User: What surface does this antibody Fv cover on its target, a DNA-packaging protein?

Target: MDFLAKVKTALGITSDYMDDLLSVYIDEVKQYMLGAGVDPMVVESEKSTGCIIRGVADLWNYGKGDATLSPYFRERVVQLCREDA

Starting Fv: VH: QVQLQQSGPGLVKPSQTLSLTCTVAGGSVSTPGIEWSWIRQPAGKGLEWIGRITYGDNEQYNPSLKSRVTISVDTSKNQFSLRLSSVTAEDTAVYYCARPDEEEPPAGEGFGVWGKGTTVTVSS VL: AIRMTQSPSSLSASVGDRVTITCQASQDVYDELNWYQQKPGKAPKLLIYVTSNLYTGVPSRFSGSGFGTDFTFTISSLQPEDIATYYCQQDIYFIQTFGQGTKLEIK

Modelled complex:
């Protein structure tokens, strides 16, 4: 599933200027979810869209090079581990 | 436990600037990732999100108010504030500050922590 | 901006009744839908976050369901202390919006 357009809409980003960075953030979030045990089919499904947007928002809004994924995001990932594709 | 303590005047004249402050107790206004928000409610009506600020002064405002609103942080006083310029009677409301809860276990998204509200009347 | 429409605007029910409130978003909010309870003169209280998760301390008689644009909030057995106005709220877009509220009264 292509999450870039959905992430940009949720964050209010209208230009293409940061697309490469946002794509890196989406990939980082997906890798975290996979490593935590979320089913790969769930990661790519609409069920994970809210969680992915939250993870990207954490990385996007955290400044200063120490970007980390929030407890809110991590709890969402745990909940998704219980989902079937 | 984080608490939000509101202050500011309850009466403002038309065309003046409304200024409200929310003091963070039991936590830090500089906590990364926290969205510090202002929300208002006219008497007998629904809730209207005004805007938010996050770490590094990343601001987002309701477009209906954007030309008149500023939200800012004062780290030395552990506060965030709302300024709404050129007020009219339509700005009469109870004003709340709010944020997500981050206590253990994490509660997830949503506004889990609210100030008690400040009733603001815009009147000559 | 995304509109959140609640139904009904008000209702009256008896203690022990099952109460259902719906919330419709004008565009997809995925699972990012929260529910709040507000009693007169008080700030709102978060009840349910991310569609169906009970916030800390919220009784199990409260529940939520839905996905996308259509959401349901249920009180399985109404109690006297549940008299309040209930609001849905999406928080996935940078502009956050609330439903107009549903006022719940006890007969």
């Amino acid at each position: 599933m292509d999450f870039l357009a959905k992430v940009k809409t949720a964050l209010g980003i209208t230009s293409d200027y940061m697309d490469d960075l946002l794509s890196v953030y989406i990939d980082e979030v997906k890798q975290y979810m996979l490593g935590a045990g979320v089913d790969p089919m769930v990661v790519e499904s609409e069920k994970s869209t809210g969680c992915i947007i939250r993870g990207v928002a954490d990385l996007w809004n955290y400044g200063k090079g120490d970007a980390t994924l929030s407890p809110y995001f991590r709890e969402r990932v745990v909940q998704l581990c219980r989902e079937d594709a | 436990q984080v608490q939000l303590q509101q202050s500011g005047p309850g009466l403002v004249k038309p065309s003046q600037t409304l200024s409200l402050t929310c003091t963070v107790a039991g936590g830090s206004v500089s906590t990364p990732g926290i969205e510090w928000s202002w929300i208002r409610q006219p008497a007998g009506k629904g809730l209207e999100w005004i805007g938010r600020i996050t770490y590094g002064d990343n601001e987002q405002y309701n477009p209906s108010l954007k030309s008149r609103v500023t939200i800012s942080v004062d780290t030395s006083k552990n506060q965030f504030s709302l300024r709404l310029s050129s007020v009219t009677a339509e700005d009469t409301a109870v004003y709340y500050c709010a944020r997500p809860d981050e206590e253990e276990p994490p509660a997830g998204e949503g506004f889990g922590v609210w100030g008690k509200g400040t009733t603001v009347t815009v009147s000559s | 901006a995304i509109r959140m429409t609640q139904s009904p605007s008000s209702l009256s029910a008896s203690v022990g009744d099952r109460v259902t409130i719906t919330c419709q978003a004008s565009q997809d909010v995925y699972d990012e839908l929260n529910w709040y309870q507000q009693k007169p003169g008080k700030a709102p209280k978060l009840l349910i976050y991310v569609t169906s998760n009970l916030y800390t301390g919220v009784p199990s008689r409260f529940s939520g369901s839905g996905f996308g644009t259509d959401f349901t909030f249920t009180i399985s057995s109404l109690q006297p202390e549940d008299i309040a106005t209930y609001y849905c709220q999406q928080d996935i877009y940078f502009i956050q919006t609330f439903g107009q509220g549903t006022k719940l009264e006890i007969k």

Expert: It covers a mostly helical face and the adjoining loops, from Lys6 to Gly12, Glu46 to Asn61 and Pro71 to Gln79. All structures and binding outcomes here are computed predictions, not measurements. Antibody residues carry VH or VL and are numbered sequentially along each chain; residues without a chain label are the target's. The reference is the best design so far, initially the starting Fv.

User: VH Glu109 forms a salt bridge with Arg54 and touches Tyr72, while VL Tyr93 rests on Thr9 and Ala10. Does VH Glu109Lys with VL Tyr93Val gain or lose affinity?

Expert: It loses a great deal of predicted affinity, and no reliable binding arrangement emerges. Lysine beside Arg54 probably brings repulsion, and valine offers less surface than tyrosine, but this design cannot separate the two effects.

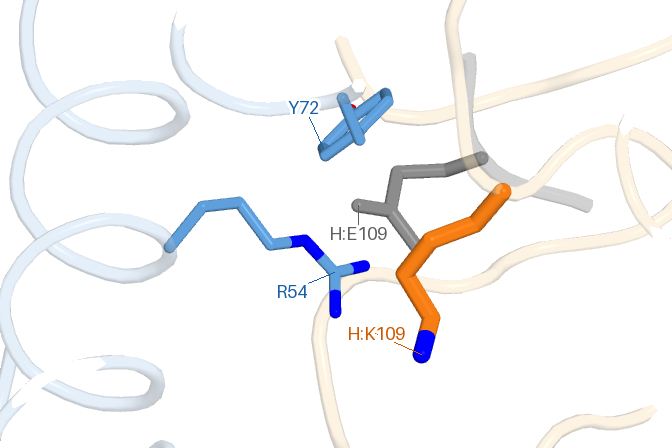
VH Glu109Lys near Arg54 and Tyr72, with the old side chain gray, the new one orange and target residues blue. Only one of the repeated predictions is pictured each time, with dashes for its possible hydrogen bonds; the description keeps to bonds found in a majority of the models.

User: VH Pro32 has no consistent target contact. Is VH Pro32Arg, with VH Glu109Asp beside Arg54, an improvement or a regression?

Expert: Neither; predicted binding is on par, so the reference stays. VH Arg32 finds no steady partner either. VH Asp109 keeps the Arg54 salt bridge, suggesting that a shorter acid serves here.

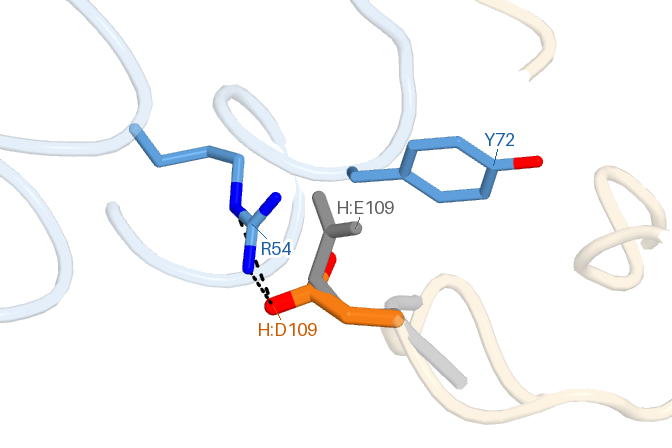
VH Glu109Asp with target Arg54 and Tyr72.

User: Should VH Glu109Asp alone, shortening the side chain that touches Arg54 and Tyr72, count as a gain of binding?

Expert: No, it is predicted to be neutral and is not kept. Aspartate gives up the packing against both residues but retains the salt bridge, so charge seems to matter more than length.

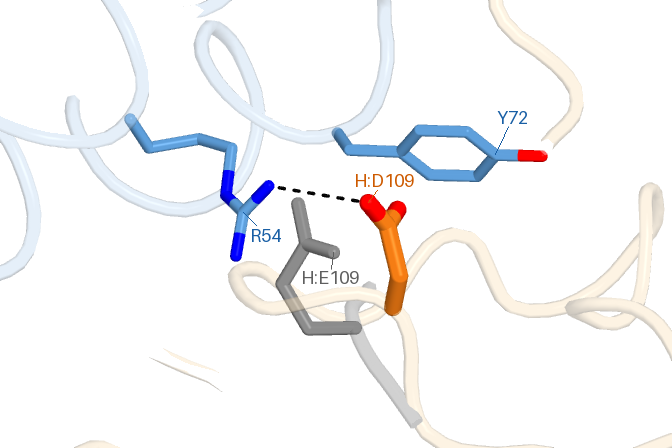
VH Glu109Asp beside target Arg54 and Tyr72.

User: Framework residue VL Tyr49 only grazes Gln79. Which way does VL Tyr49Trp shift affinity?

Expert: Neither way; expected affinity is about the same, and the reference stands. The larger ring reaches Glu75, but that contact apparently adds little.

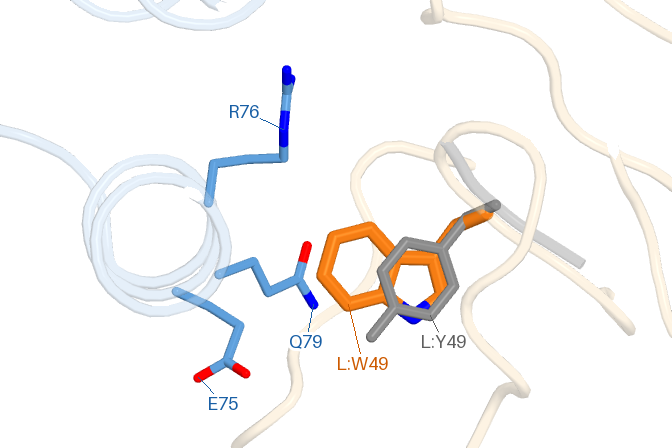
VL Tyr49Trp with target Glu75, Arg76 and Gln79.

User: VH Pro106 lies against Pro71. VL Phe94 touches Leu11 and Gly12, and its backbone hydrogen-bonds to that of Ala10. Does VH Pro106Ala with VL Phe94Thr gain or lose affinity?

Expert: It gains predicted affinity and becomes the reference. VL Thr94 keeps the backbone bond and adds a side-chain hydrogen bond to the Ala10 backbone. In CDR-H3, VH Ala106 meets Glu75 and VH Pro105 meets Tyr72, while VH Glu109 loses its Arg54 salt bridge and Tyr72 contact. The new hydroxyl, the rearranged loop or both could be responsible.

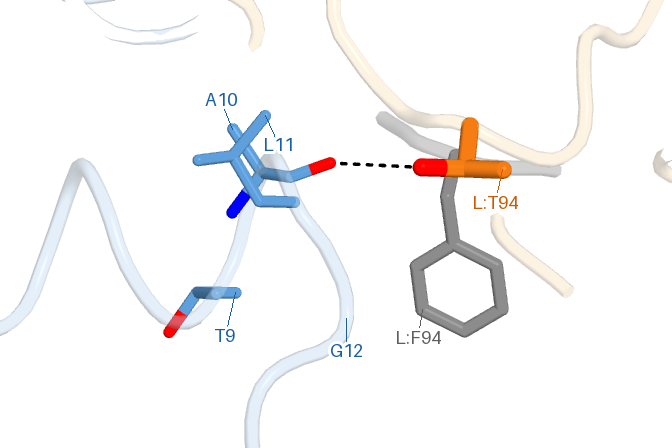
VL Phe94Thr with target Thr9, Ala10, Leu11 and Gly12.

User: VL Glu32 sits against Gly50 and pairs with Arg54 and Arg76. Is VL Glu32Lys an improvement or a regression?

Expert: A large regression in predicted binding, with no dependable model of the complex. The mutation puts a positive charge between two arginines, probably turning attraction into repulsion. The glutamate stays.

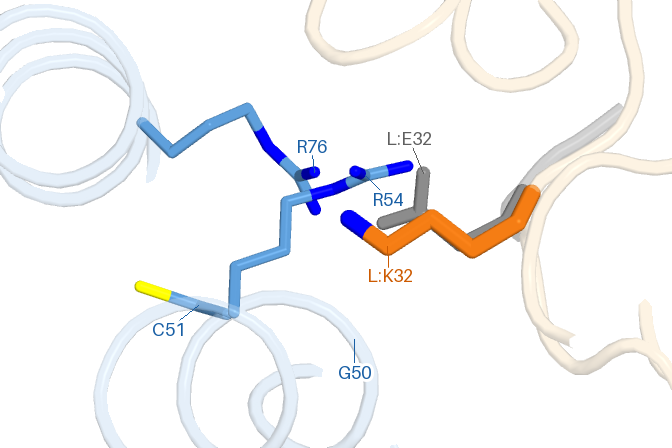
VL Glu32Lys with target Gly50, Arg54 and Arg76.

User: VH Ile34 touches Tyr72, and VH Pro105 touches Tyr72 and Glu75. Should VH Ile34Val with VH Pro105Glu be considered a gain of binding?

Expert: No, modelled binding is neutral, and neither mutation is kept. VH Val34 still reaches Tyr72, while VH Glu105 only brushes Glu75. VH Asn58 gains a hydrogen bond to Asn61 and VH Glu109 a salt bridge to Arg76, perhaps offsetting the lost proline packing.

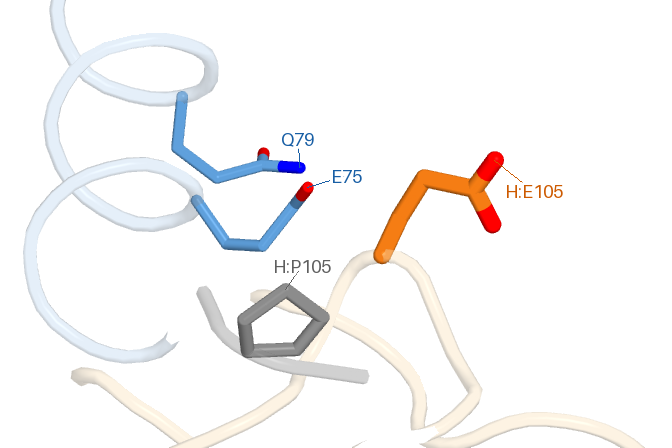
VH Pro105Glu with target Glu75 and Gln79.

User: In the reference, VH Asn58 hardly reaches Asn61, and VL Tyr93 covers Thr9 and Ala10. Which way does VH Asn58Pro with VL Tyr93Arg move affinity?

Expert: Sharply downward in the prediction, leaving the Fv without a credible placement, so both are dropped. Proline may distort CDR-H2, and arginine may be a poor substitute for a ring lying on small, uncharged residues. Either could account for the loss.

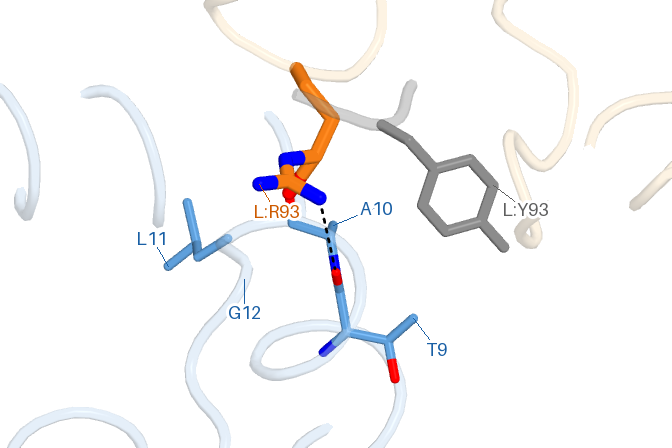
VL Tyr93Arg with target Thr9, Ala10, Leu11 and Gly12.

User: VL Asp91 holds Arg54 through a salt bridge and a backbone hydrogen bond. Does VL Asp91Glu, with VH Pro105Ile beside Tyr72 and Glu75, gain or lose affinity?

Expert: It loses predicted affinity and is set aside. VH Ile105 contacts Pro71 and Tyr72, but VL Glu91 has no lasting target contact. VL Glu32 also loses its bridge to Arg54, although VH Glu109 gains one. The longer acid plausibly upsets the fit around Arg54, though the isoleucine may contribute.

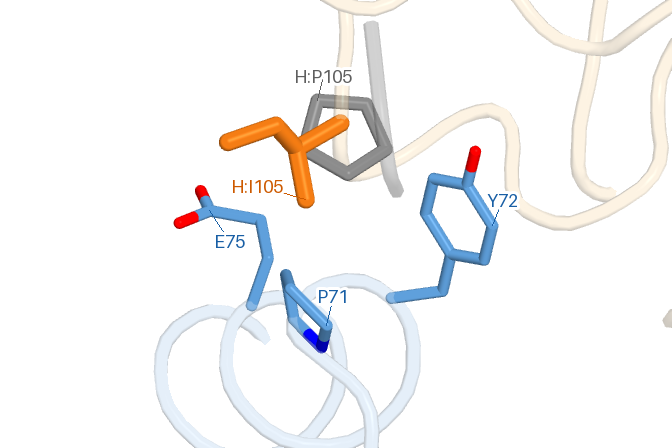
VH Pro105Ile with target Pro71, Tyr72 and Glu75.

User: VH Ile34 leans on Tyr72, and VL Asp31 forms a salt bridge with Arg76. Is VH Ile34Leu with VL Asp31Val an improvement or a regression?

Expert: A regression in computed binding, so the reference holds. VH Leu34 preserves the Tyr72 contact and VH Asn58 gains a hydrogen bond to Asn61, but VL Val31 merely skims Arg76. The missing salt bridge is the likelier cause, although it is not isolated.

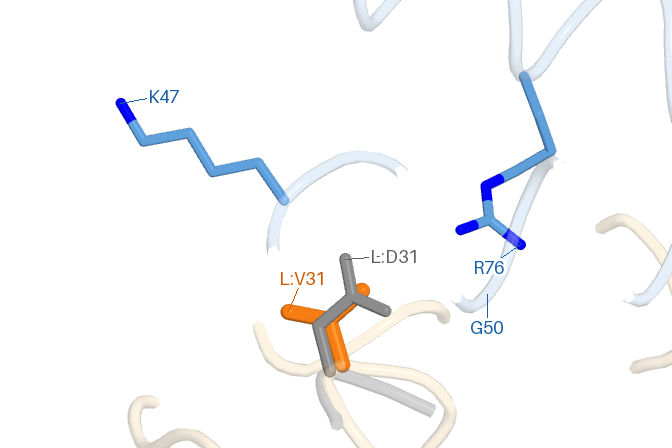
VL Asp31Val with target Lys47, Gly50 and Arg76.

User: VL Asp31 pairs with Arg76, and VL Glu32 with both Arg54 and Arg76. Does VL Asp31Lys with VL Glu32Ala count as a gain of binding?

Expert: No, predicted binding falls steeply, with no trustworthy complex, and both acids stay. Removing these CDR-L1 carboxylates while adding a lysine probably leaves a positive loop facing a positive patch.

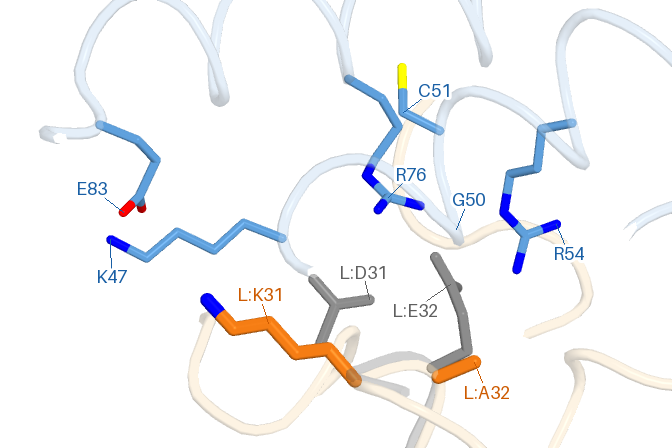
VL Asp31Lys and VL Glu32Ala with target Lys47, Arg54 and Arg76.

User: VL Thr94 bonds to the Ala10 backbone through both its own backbone and its hydroxyl. In which direction does VL Thr94Arg shift affinity?

Expert: Neither; predicted affinity is essentially unchanged, and threonine remains. Arginine keeps the bond between backbones and loses the other. The hydroxyl therefore looks dispensable, and this position seems to work mainly through its backbone.

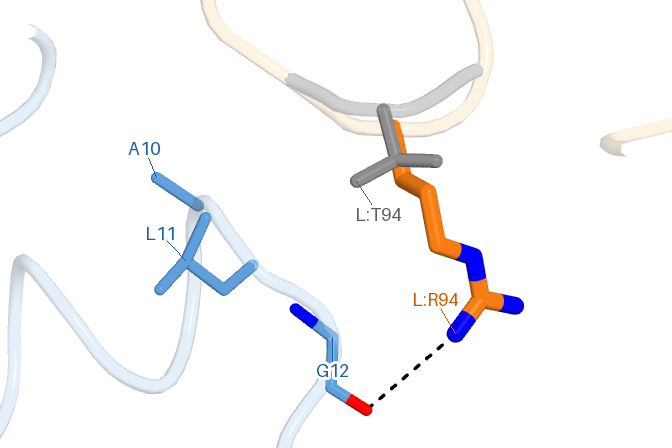
VL Thr94Arg with target Ala10, Leu11 and Gly12.

User: VL Glu32 bridges Arg54 and Arg76, and VL Tyr93 contacts Thr9 and Ala10. Does VL Glu32Trp with VL Tyr93Val gain or lose affinity?

Expert: It loses modelled affinity and is not adopted. VL Trp32 lies against Gly50 and both arginines without balancing their charge, and VL Val93 touches only Ala10. The Fv shifts, gaining VH contacts with Tyr62 and Tyr72, but VH Pro105 leaves Tyr72, VL Tyr30 leaves Lys6, and VL Asp91 loses its Arg54 salt bridge. The new packing apparently cannot repay these losses.

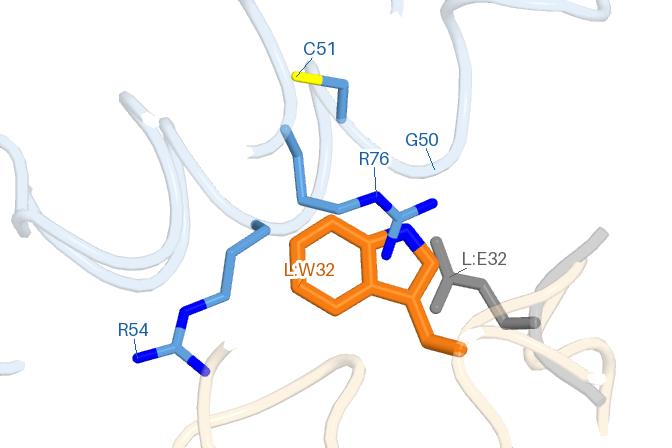
VL Glu32Trp with target Gly50, Arg54 and Arg76.

User: VL Tyr30 spans Lys6, Thr49 and Ile53, while VH Ile34 touches Tyr72. Is VH Ile34His with VL Tyr30Leu an improvement or a regression?

Expert: A severe predicted regression, with no convincing bound arrangement, so the reference is unchanged. Leucine may be unable to cover what the tyrosine ring does, and polar histidine may suit Tyr72 less than an aliphatic side chain. Their shares are unknown.

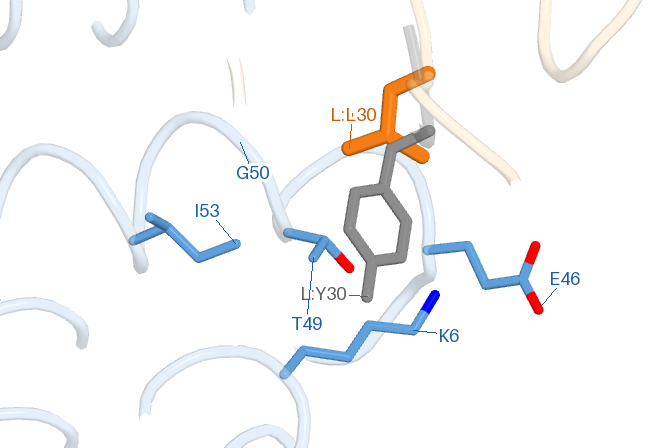
VL Tyr30Leu with target Lys6, Thr49 and Ile53.

User: VH Ala106 contacts Glu75, and VH Gly108 just brushes Tyr72. Should VH Ala106Gly with VH Gly108Val be considered a gain of binding?

Expert: Yes, it gains predicted binding and becomes the reference. Direct contacts do not explain this, since VH Gly106 has no steady partner and VH Val108 still only brushes Tyr72. However, VH Ala107 now settles on Pro71 and Tyr72, VH Pro105 leaves Tyr72 and Glu75, and VH Glu109 regains its Arg54 salt bridge. Flexible glycine and branched valine may together favor a better loop shape.

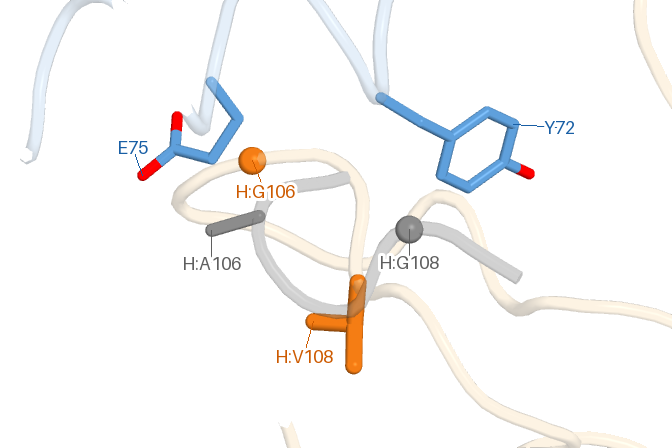
VH Ala106Gly and VH Gly108Val with target Tyr72 and Glu75.

User: VH Gly33, in CDR-H1, makes only glancing contact with Tyr62 and Tyr72. Which way does VH Gly33Tyr shift affinity?

Expert: Upward; predicted affinity rises, and this design is the new reference. The ring fits against Tyr62, Ser70 and Pro71, and the tyrosine hydrogen-bonds to Thr68. It probably fills space that glycine leaves empty.

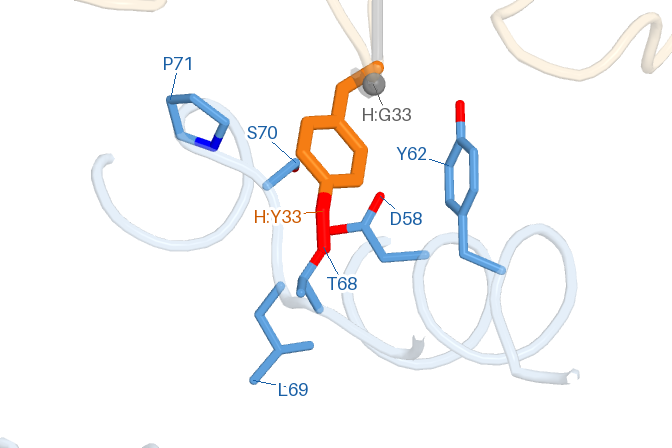
VH Gly33Tyr with target Tyr62, Thr68, Ser70 and Pro71.

User: With VH Tyr33 touching Tyr62, Thr68, Ser70 and Pro71, does VH Tyr33Glu gain or lose affinity?

Expert: It loses predicted affinity, so tyrosine stays. Glutamate still reaches Ser70 and Pro71, and VH Glu102 picks up Tyr72, but the Tyr62 packing and Thr68 hydrogen bond disappear. The site seems to prefer a broad ring with a polar tip to a flexible acid.

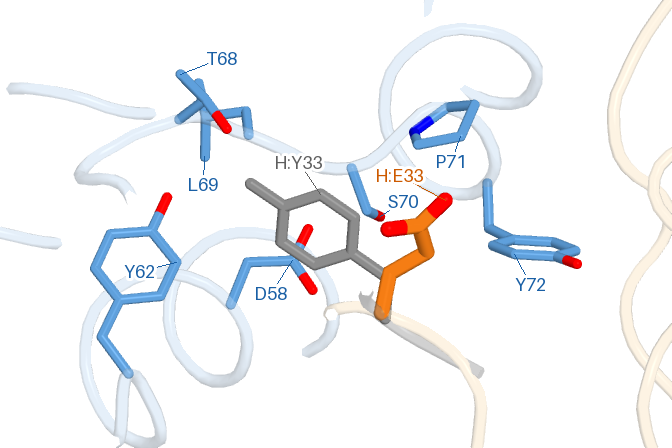
VH Tyr33Glu with target Tyr62, Thr68, Ser70 and Pro71.

User: VH Val108 scarcely contacts Tyr72. Is VH Val108Ala an improvement or a regression?

Expert: A regression in expected binding, so valine is retained. Alanine actually makes fuller contact with Tyr72, as do VH Tyr33 and VH Pro105. Yet VH Pro100 leaves Tyr72, VH Asp101 loses its backbone hydrogen bond to it, and VH Ala107 leaves Pro71. This suggests that valine acts by shaping CDR-H3 and positioning its neighbors.

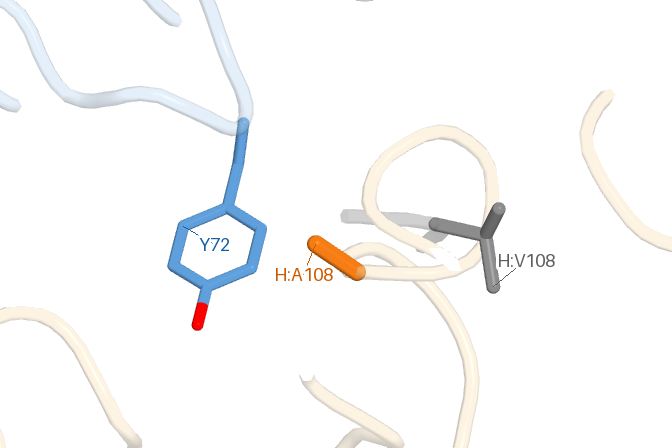
VH Val108Ala with target Tyr72.

User: Which design is best overall?

Expert: The one carrying VH Gly33Tyr, VH Pro106Gly, VH Gly108Val and VL Phe94Thr relative to the start. It is predicted to bind far better than the starting Fv, and its interface is modelled with confidence.

Its sequence: VH: QVQLQQSGPGLVKPSQTLSLTCTVAGGSVSTPYIEWSWIRQPAGKGLEWIGRITYGDNEQYNPSLKSRVTISVDTSKNQFSLRLSSVTAEDTAVYYCARPDEEEPGAVEGFGVWGKGTTVTVSS VL: AIRMTQSPSSLSASVGDRVTITCQASQDVYDELNWYQQKPGKAPKLLIYVTSNLYTGVPSRFSGSGFGTDFTFTISSLQPEDIATYYCQQDIYTIQTFGQGTKLEIK

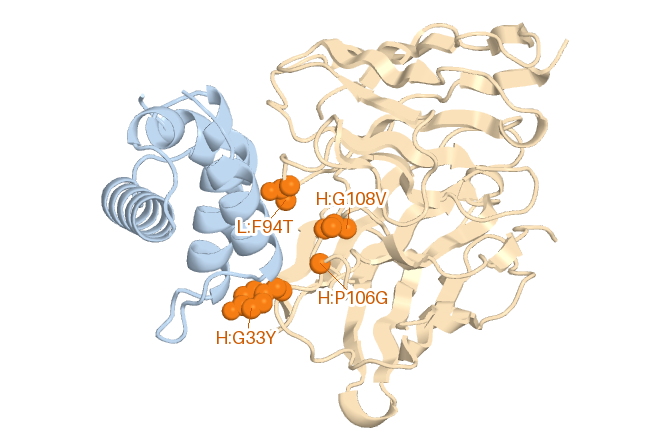
The whole final complex, with the target pale blue, the binder pale orange and side chains that differ from the start as orange spheres.

User: What does this target want from a binder?

Expert: The predictions favor acids around Arg54 and Arg76, supplied by VL Asp31, VL Glu32, VL Asp91 and VH Glu109. Aspartate can replace VH Glu109 in the starting Fv, whereas the design that lengthens VL Asp91 fares worse. Every design placing lysine in this cluster fares far worse, with VL Glu32Lys the cleanest evidence.

They also favor tyrosine at VH 33, against Tyr62 and the Thr68 to Pro71 stretch. Around Tyr72, they favor an aliphatic residue at VH 34 and a CDR-H3 with VH Gly106 and VH Val108, where loop shape appears to count for more than direct contact. VL Tyr30 and VL Tyr93 look worth keeping, though that evidence comes from paired mutations, while VL 94 accepts different side chains with its backbone bond to Ala10 intact. The changes to avoid are positive charge facing the arginines, neutral replacements for the CDR-L1 acids, and loss of the rings at VH 33, VL 30 and VL 93.